The target is an ABM domain-containing protein: MDGTGRIGRLMMMRAQPGRGSELADALVRVAEGLRGFPGCELYLVSQDRSAPDTVRVTEVWADEAAAQAALAAPAADSTAPSVNDVLAMLAGPPERVDVVPLGGVGAGDAGR

The starting nanobody, numbered sequentially rather than by an antibody scheme: EVQLVESGGGLVQAGGSLRLSCVASGITDGLEYPAWYRQPPGNERDWVATIEKGKKKYADSVKGRFTVSRDNAKNTLYLQMNSLEPEDTATYYCWDPRRNIWGQGTLVTVSS

Co-folded model of the target and the binder:
């Protein structure tokens, strides 16, 4: 309802064996780099309890343009890992499910 | 609608060279940070190379032998593969992370 144009992404990333915590730490640093970024409503990093080398990211963006802007942003002063740095830690490609955020508690304050 | 089509695969003797192409259709501005992956027989897809904001990065196993490049006017990503080894045998895929789409793959077989 309140999420006209809002988009969500459910990411699953499998680290190379034994590198799950390293990947999770890197993704938390990516999340810290998004603090205050326009249109970033949620970027939550979670490590799978039953498969510690699997790390999941739940994303909510105000719209596609906000998500694209974050991806295209200059990396100049960021200490966050690059896309290449993350990809190099993985056992295979990231998996992405595009979703429509419908609402909930803790996912942005704008409409609930 | 965006589609990626890989070509240039084939059979080559060890020590030889091949150039792979990935042509993107349905876009006007080129690919931002496309990636090459490869899937050896019976294995998962492994990251090979990417161009991110003008920077080129490579998996350790291919550094010095493979070169990624692109021609934005043709919306084409290239992978020049030199000094090929039997362990380079795989289906090679290009990936557009922005749109989360893959090409169909092109098979490279390196014979000893």
């Amino acid at each position: 309802m309140d999420g006209t144009g809002r988009i969500g992404r459910l990411m699953m990333m499998r680290a190379q064996p034994g590198r799950g915590s390293e990947l999770a730490d890197a993704l938390v640093r990516v999340a810290e780099g998004l603090r205050g970024f326009p249109g970033c409503e949620l970027y939550l990093v979670s490590q799978d309890r039953s498969a510690p080398d699997t790390v999941r990211v739940t994303e909510v963006w105000a719209d596609e343009a906000a998500a694209q802007a974050a991806l295209a942003a200059p990396a100049a002063d960021s200490t966050a890992p690059s896309v290449n740095d993350v990809l190099a830690m993985l056992a295979g490609p990231p998996e992405r499910v595009d979703v429509v955020p419908l609402g909930g508690v803790g996912a942005g304050d704008a409409g609930r | 609608e965006v589609q990626l089509v890989e070509s240039g695969g084939g059979l080559v003797q060890a020590g030889g060279s091949l150039r792979l192409s990935c042509v993107a259709s349905g876009i006007t501005d080129g690919l931002e940070y496309p990636a090459w992956y490869r899937q050896p027989p019976g294995n998962e897809r492994d990251w090979v190379a990417t161009i991110e904001k003008g920077k080129k990065k490579y998996a350790d196993s291919v550094k010095g032998r493979f070169t990624v490049s692109r021609d934005n006017a043709k919306n084409t990503l290239y992978l020049q593969m030199n000094s090929l080894e039997p362990e380079d045998t795989a289906t090679y895929y290009c990936w557009d992370p922005r749109r989360n789409i893959w090409g169909q793959g092109t098979l490279v077989t390196v014979s000893s």

Every structure and binding outcome here comes from computation, not from experiment.

## Round 1: R98Q

In the nanobody's CDR3, Arg98 hydrogen-bonds to the target's Gln68 and rests against it. Substituting glutamine leaves predicted binding about the same. Gln98 lies against the target's Gln68 and Leu71 without the hydrogen bond, so neither that bond nor the positive charge seems essential. The starting sequence remains the working design.

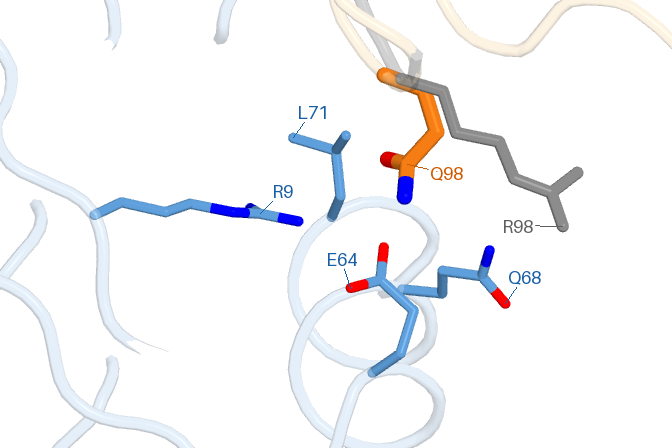
R98Q, with the old side chain in gray, the new one in orange, and target residues Arg9, Glu64, Gln68 and Leu71 in blue. Here and below, any dashes link polar atoms that lie close in one sampled model; only those that persist from model to model count as bonds in the text.

## Round 2: R98K

The same arginine, bonded to the target's Gln68, now becomes lysine. The modelled interaction is essentially unchanged, and Arg98 stays. Lys98 touches the target's Gln68 and Leu71 just as glutamine does, suggesting that retaining the charge brings no particular advantage.

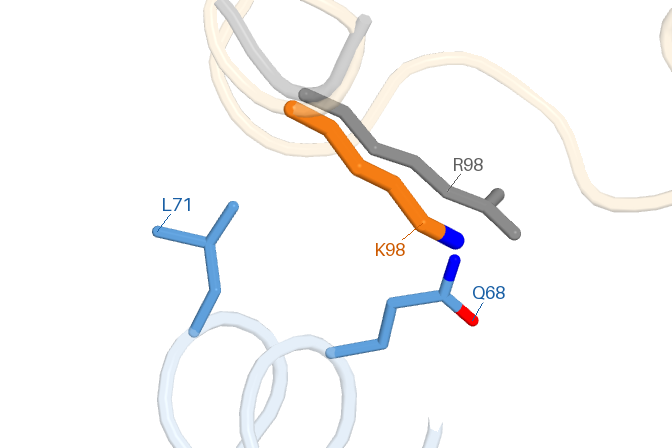
R98K beside the target's Gln68 and Leu71.

## Round 3: Y33K

Tyr33 in CDR1 sits against Leu71 and Val83, which belong to two helices of the target. With lysine here, the nanobody is predicted to bind much worse, so the substitution is dropped. No reliable bound arrangement emerges. A flexible, charged side chain is probably a poor replacement for a broad ring over these hydrophobic residues.

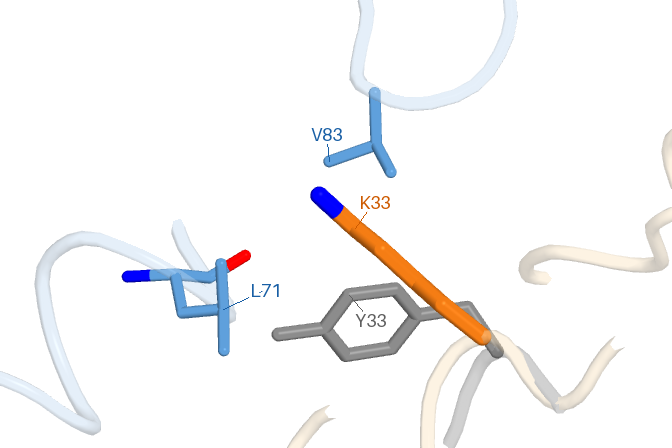
Y33K laid onto the earlier design's pose, with the target's Leu71 and Val83.

## Round 4: E32S

Glu32, also in CDR1, only grazes the target's Gln68 and Ala72. Changing it to serine makes no real difference to predicted binding and is not carried forward. Ser32 has no consistent contact with the target, which suggests the glutamate contributes little.

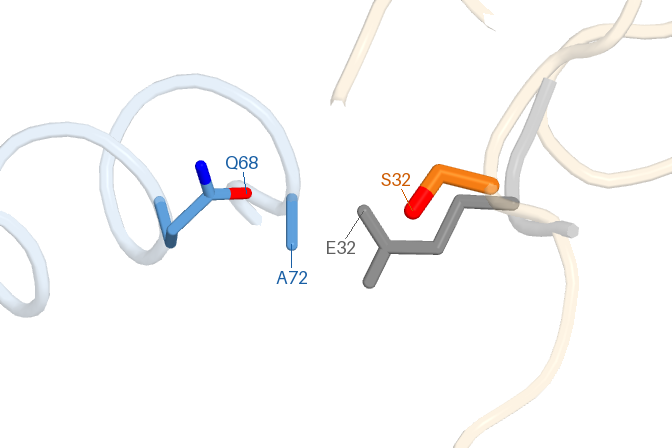
E32S near the target's Gln68 and Ala72.

## Round 5: K57I

Lys57 in CDR2 leans on the target's Asn84 and forms a salt bridge with its Asp85. The isoleucine variant is a far poorer predicted binder, and the lysine stays. The model cannot place this variant with confidence. Isoleucine has no charge to pair with the aspartate, making loss of the salt bridge a likely cause.

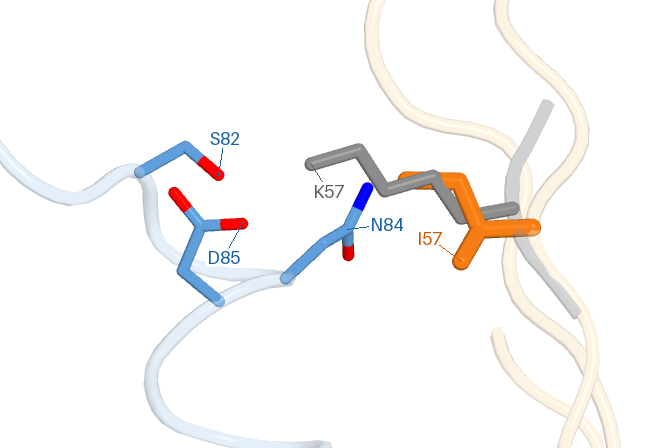
K57I with the target's Ser82, Asn84 and Asp85.

## Round 6: P97F

Pro97 in CDR3 makes only a glancing contact with the target's Arg96. Phenylalanine here is predicted to strengthen binding, and P97F enters the working design.

The new ring reaches the target's Leu71 and Val83, the same pair that the nanobody's Tyr33 touches. Elsewhere, the nanobody's Thr50 gains a hydrogen bond to the target's Asn84. The benefit probably comes from covering more of a hydrophobic patch that proline leaves unused.

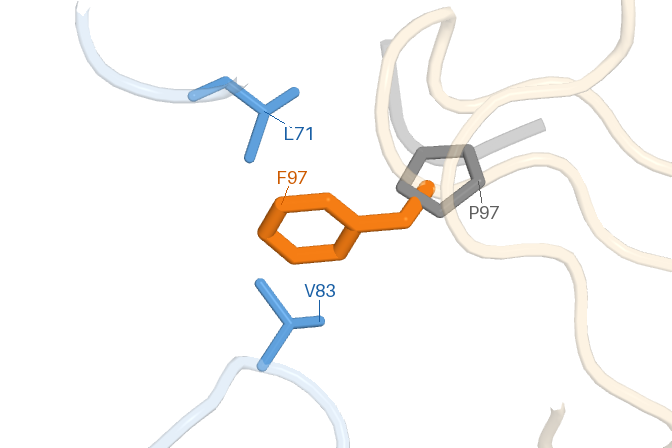
P97F with the target's Leu71 and Val83.

## Round 7: Y33E

The nanobody's Tyr33 now hydrogen-bonds to the backbone of the target's Leu71, besides resting on Leu71 and Val83. Replacing it with glutamate is predicted to weaken binding greatly, so tyrosine is retained. Again there is no dependable model of the complex. Since both charge signs fare badly, the likely problem is losing the ring and putting any charge against a nonpolar surface.

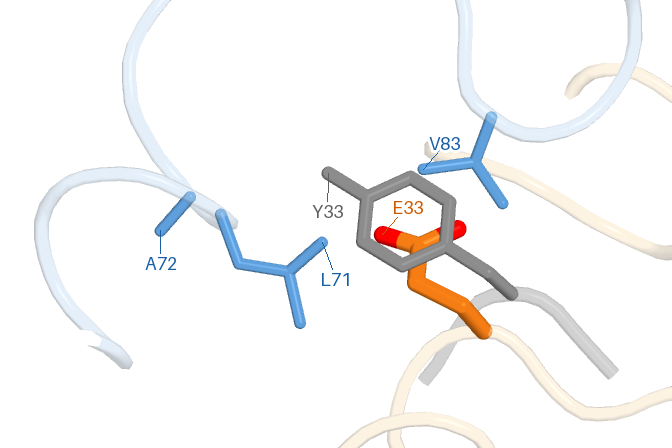
Y33E with the target's Leu71, Ala72 and Val83.

## Round 8: R98Y

The nanobody's Arg98, bonded to the target's Gln68 and now also touching Leu71, becomes tyrosine. Predicted binding holds about level, and the working design is unchanged. Tyr98 contacts both residues, and its backbone hydrogen-bonds to the target's Arg96, while the nanobody's Thr50 stops packing against the target's Asn84. There appears to be room for a ring here, but no net reward.

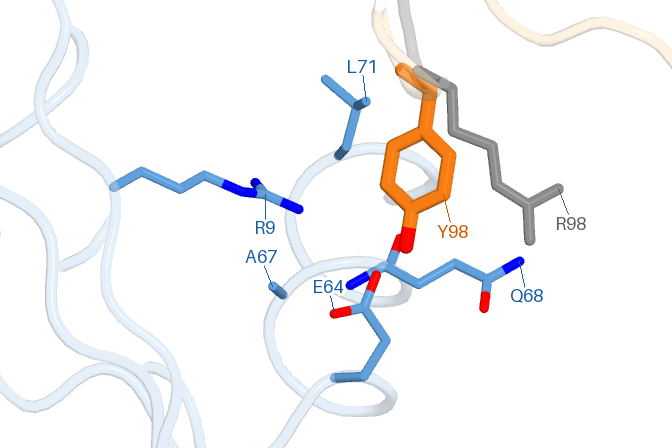
R98Y with the target's Arg9, Glu64, Ala67, Gln68 and Leu71.

## Round 9: K56I

Lys56 in CDR2 has no persistent contact with the target. With isoleucine in its place the modelled interaction gets stronger, and K56I joins P97F in the working design.

Ile56 makes no stable contact either, though the nanobody's Glu52 gains packing against the target's Ser82. The contacts do not really explain the improvement. An indirect effect on the shape of CDR2 is one possibility.

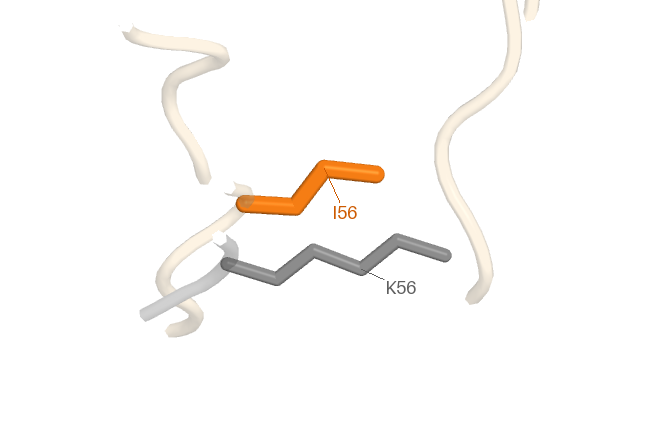
K56I, with no target residue close enough to be drawn.

## Round 10: R99P

Arg99 in CDR3 just brushes the target's Arg96. The proline variant is predicted to bind much worse and is set aside.

Pro99 has no lasting target contact, and three other nanobody residues lose packing: Arg45 with the target's Pro93, Trp47 with Leu87, and Thr50 with Asn84. Proline restricts the backbone and lacks an amide hydrogen, so it may reshape CDR3 and shift how the whole nanobody sits.

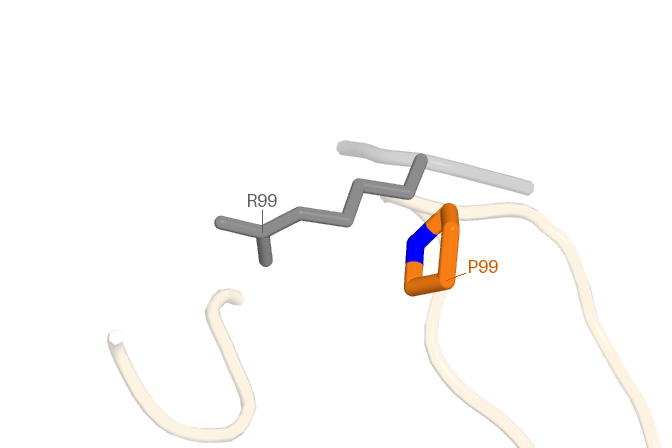
R99P, with no target residue near enough to appear.

## Round 11: F97H

The nanobody's Phe97, which covers the target's Leu71 and Val83, is changed to histidine. This is predicted to weaken binding, so phenylalanine stays. His97 still touches Leu71 but no longer Val83. A smaller, more polar ring seems less able to span the hydrophobic patch.

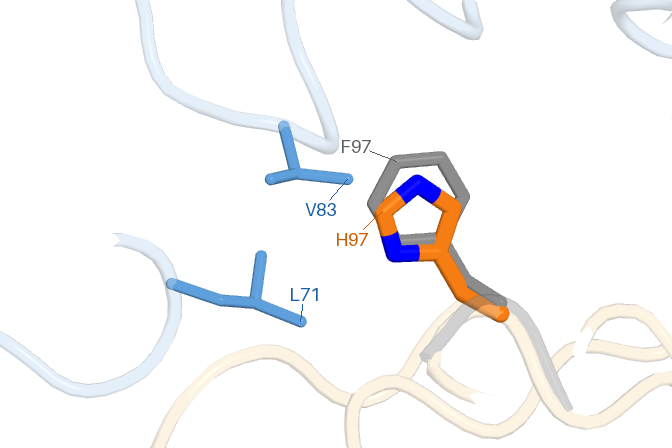
F97H with the target's Leu71 and Val83.

## Round 12: T50S

Thr50 in CDR2 hydrogen-bonds to the target's Asn84 and presses against Asn84 and Leu87. Serine, one methyl group smaller, gives a much better predicted binder. The working design now carries T50S, K56I and P97F.

Ser50 keeps the hydrogen bond and gives up the packing. Nearby, the backbone of the nanobody's Lys55 gains a hydrogen bond to the target's Asn84, and Lys57 reaches the target's Ala88, although Tyr33 loses touch with the target's Val83. Removing the methyl may let CDR2 settle more snugly along this helix.

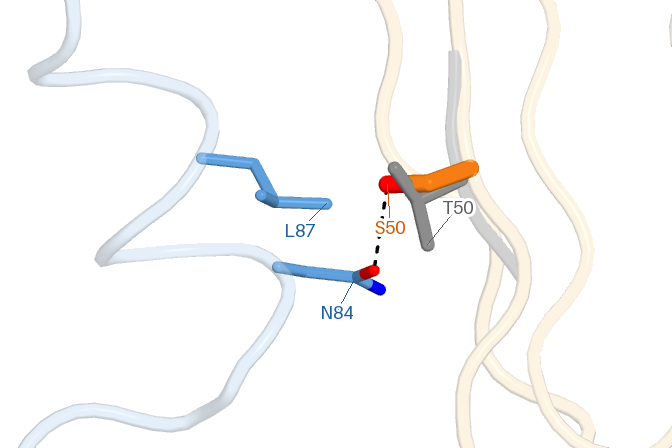
T50S with the target's Asn84 and Leu87.

## Round 13: S50D

The nanobody's Ser50, whose only contact is its hydrogen bond to the target's Asn84, becomes aspartate. The modelled interaction gets weaker, and serine is kept.

Asp50 retains the bond and packs against the target's Asn84 and Leu87, while the nanobody's Glu52 also packs against Asn84. However, the contacts that its Lys55 and Lys57 gained in round 12 disappear. Threonine and aspartate both touch more than serine yet do worse, suggesting that extra bulk here keeps the neighbors from their partners. The charge may add a penalty.

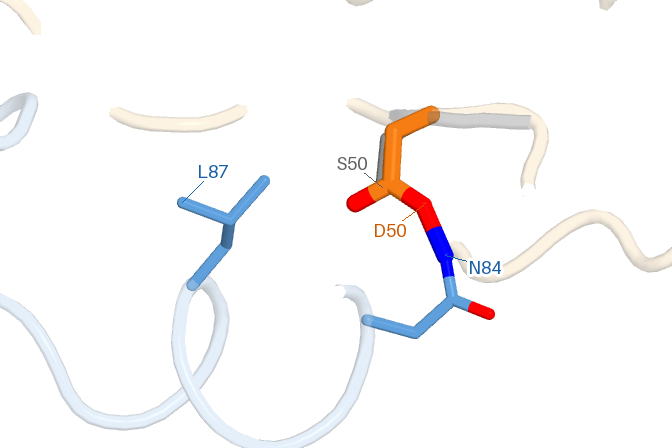
S50D with the target's Asn84 and Leu87.

## Round 14: E52D

Glu52 in CDR2 hydrogen-bonds to the target's Ser82 and to the backbone of Val83 and Asn84, and lies against Ser82 and Val83. Shortening it to aspartate leaves predicted binding about where it was, so Glu52 remains.

Asp52 keeps only the bond to the Val83 backbone and rests against Val83 and Asn84. Exposed amides at the start of a helix welcome a carboxylate, which may be why either acid serves.

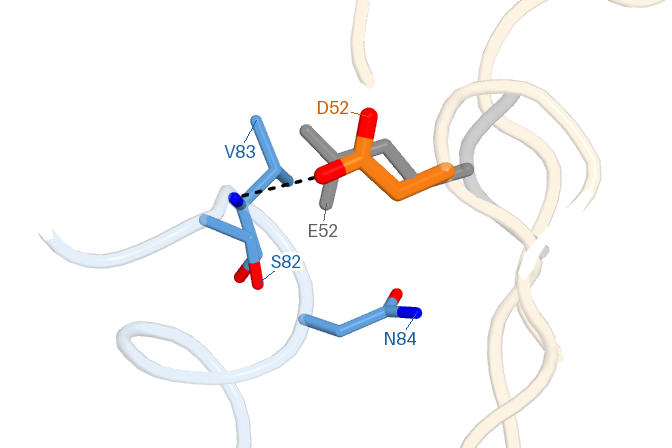
E52D with the target's Ser82, Val83 and Asn84.

## Round 15: R98L

The nanobody's Arg98 touches the target's Gln68 and Leu71, bonding to Gln68 through its side chain and to Arg96 through its backbone. The leucine variant is predicted to bind about equally well and is not adopted. Leu98 touches only Gln68, further evidence that little depends on the arginine's particular contacts.

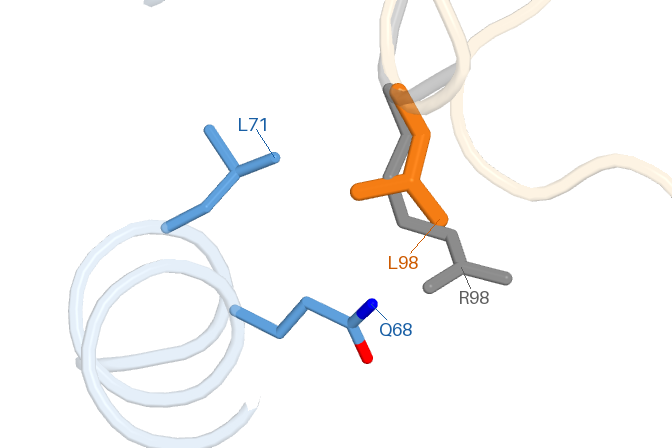
R98L with the target's Gln68 and Leu71.

## Round 16: F97K

Lysine replaces the nanobody's Phe97, the ring lying over the target's Leu71 and Val83. Binding is predicted to weaken sharply, and phenylalanine is retained. The model finds no convincing placement for the variant. As at position 33, a charge probably suits this patch badly, more so than histidine's polar ring.

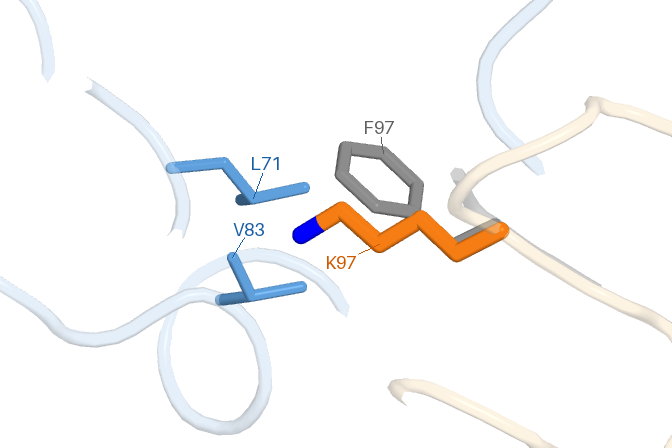
F97K laid onto the earlier design's pose, with the target's Leu71 and Val83.

## The resulting design

The best design overall comes from round 12 and carries T50S, K56I and P97F. It is predicted to bind much better than the starting nanobody, with a confidently modelled interface.

Its sequence is: EVQLVESGGGLVQAGGSLRLSCVASGITDGLEYPAWYRQPPGNERDWVASIEKGKIKYADSVKGRFTVSRDNAKNTLYLQMNSLEPEDTATYYCWDFRRNIWGQGTLVTVSS

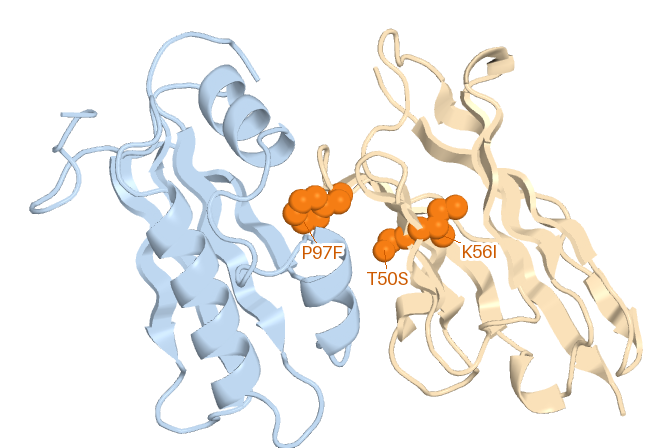
The whole final complex, with the target in pale blue, the nanobody in pale orange, and side chains that differ from the start as orange spheres.

The predictions favor aromatic, largely nonpolar cover for the target's Leu71 and Val83, supplied by the nanobody's Tyr33 and Phe97. Along the target's Ser82 to Ala88 stretch, they favor polar partners from CDR2: a small hydrogen-bonding serine at 50, either acid at 52, and Lys57 paired with the target's Asp85. Isoleucine is preferred to lysine at nanobody position 56 for unclear reasons, while position 98 accepts varied side chains and position 32 tolerates serine.

The remaining contacts are not tested by substitution. The nanobody's Tyr37, Arg45 and Trp102 meet the target's Pro93, and its Trp47 and Trp95 meet Leu87. Its Glu44 pairs with the target's Arg14, Lys53 bonds to the target backbone from Leu71 to Ala73, and Asn100 touches the target's Arg96.

On the nanobody, the predictions argue against charge at 33 or 97, a more polar ring at 97, extra bulk at 50, giving up the salt bridge at 57, and proline at 99.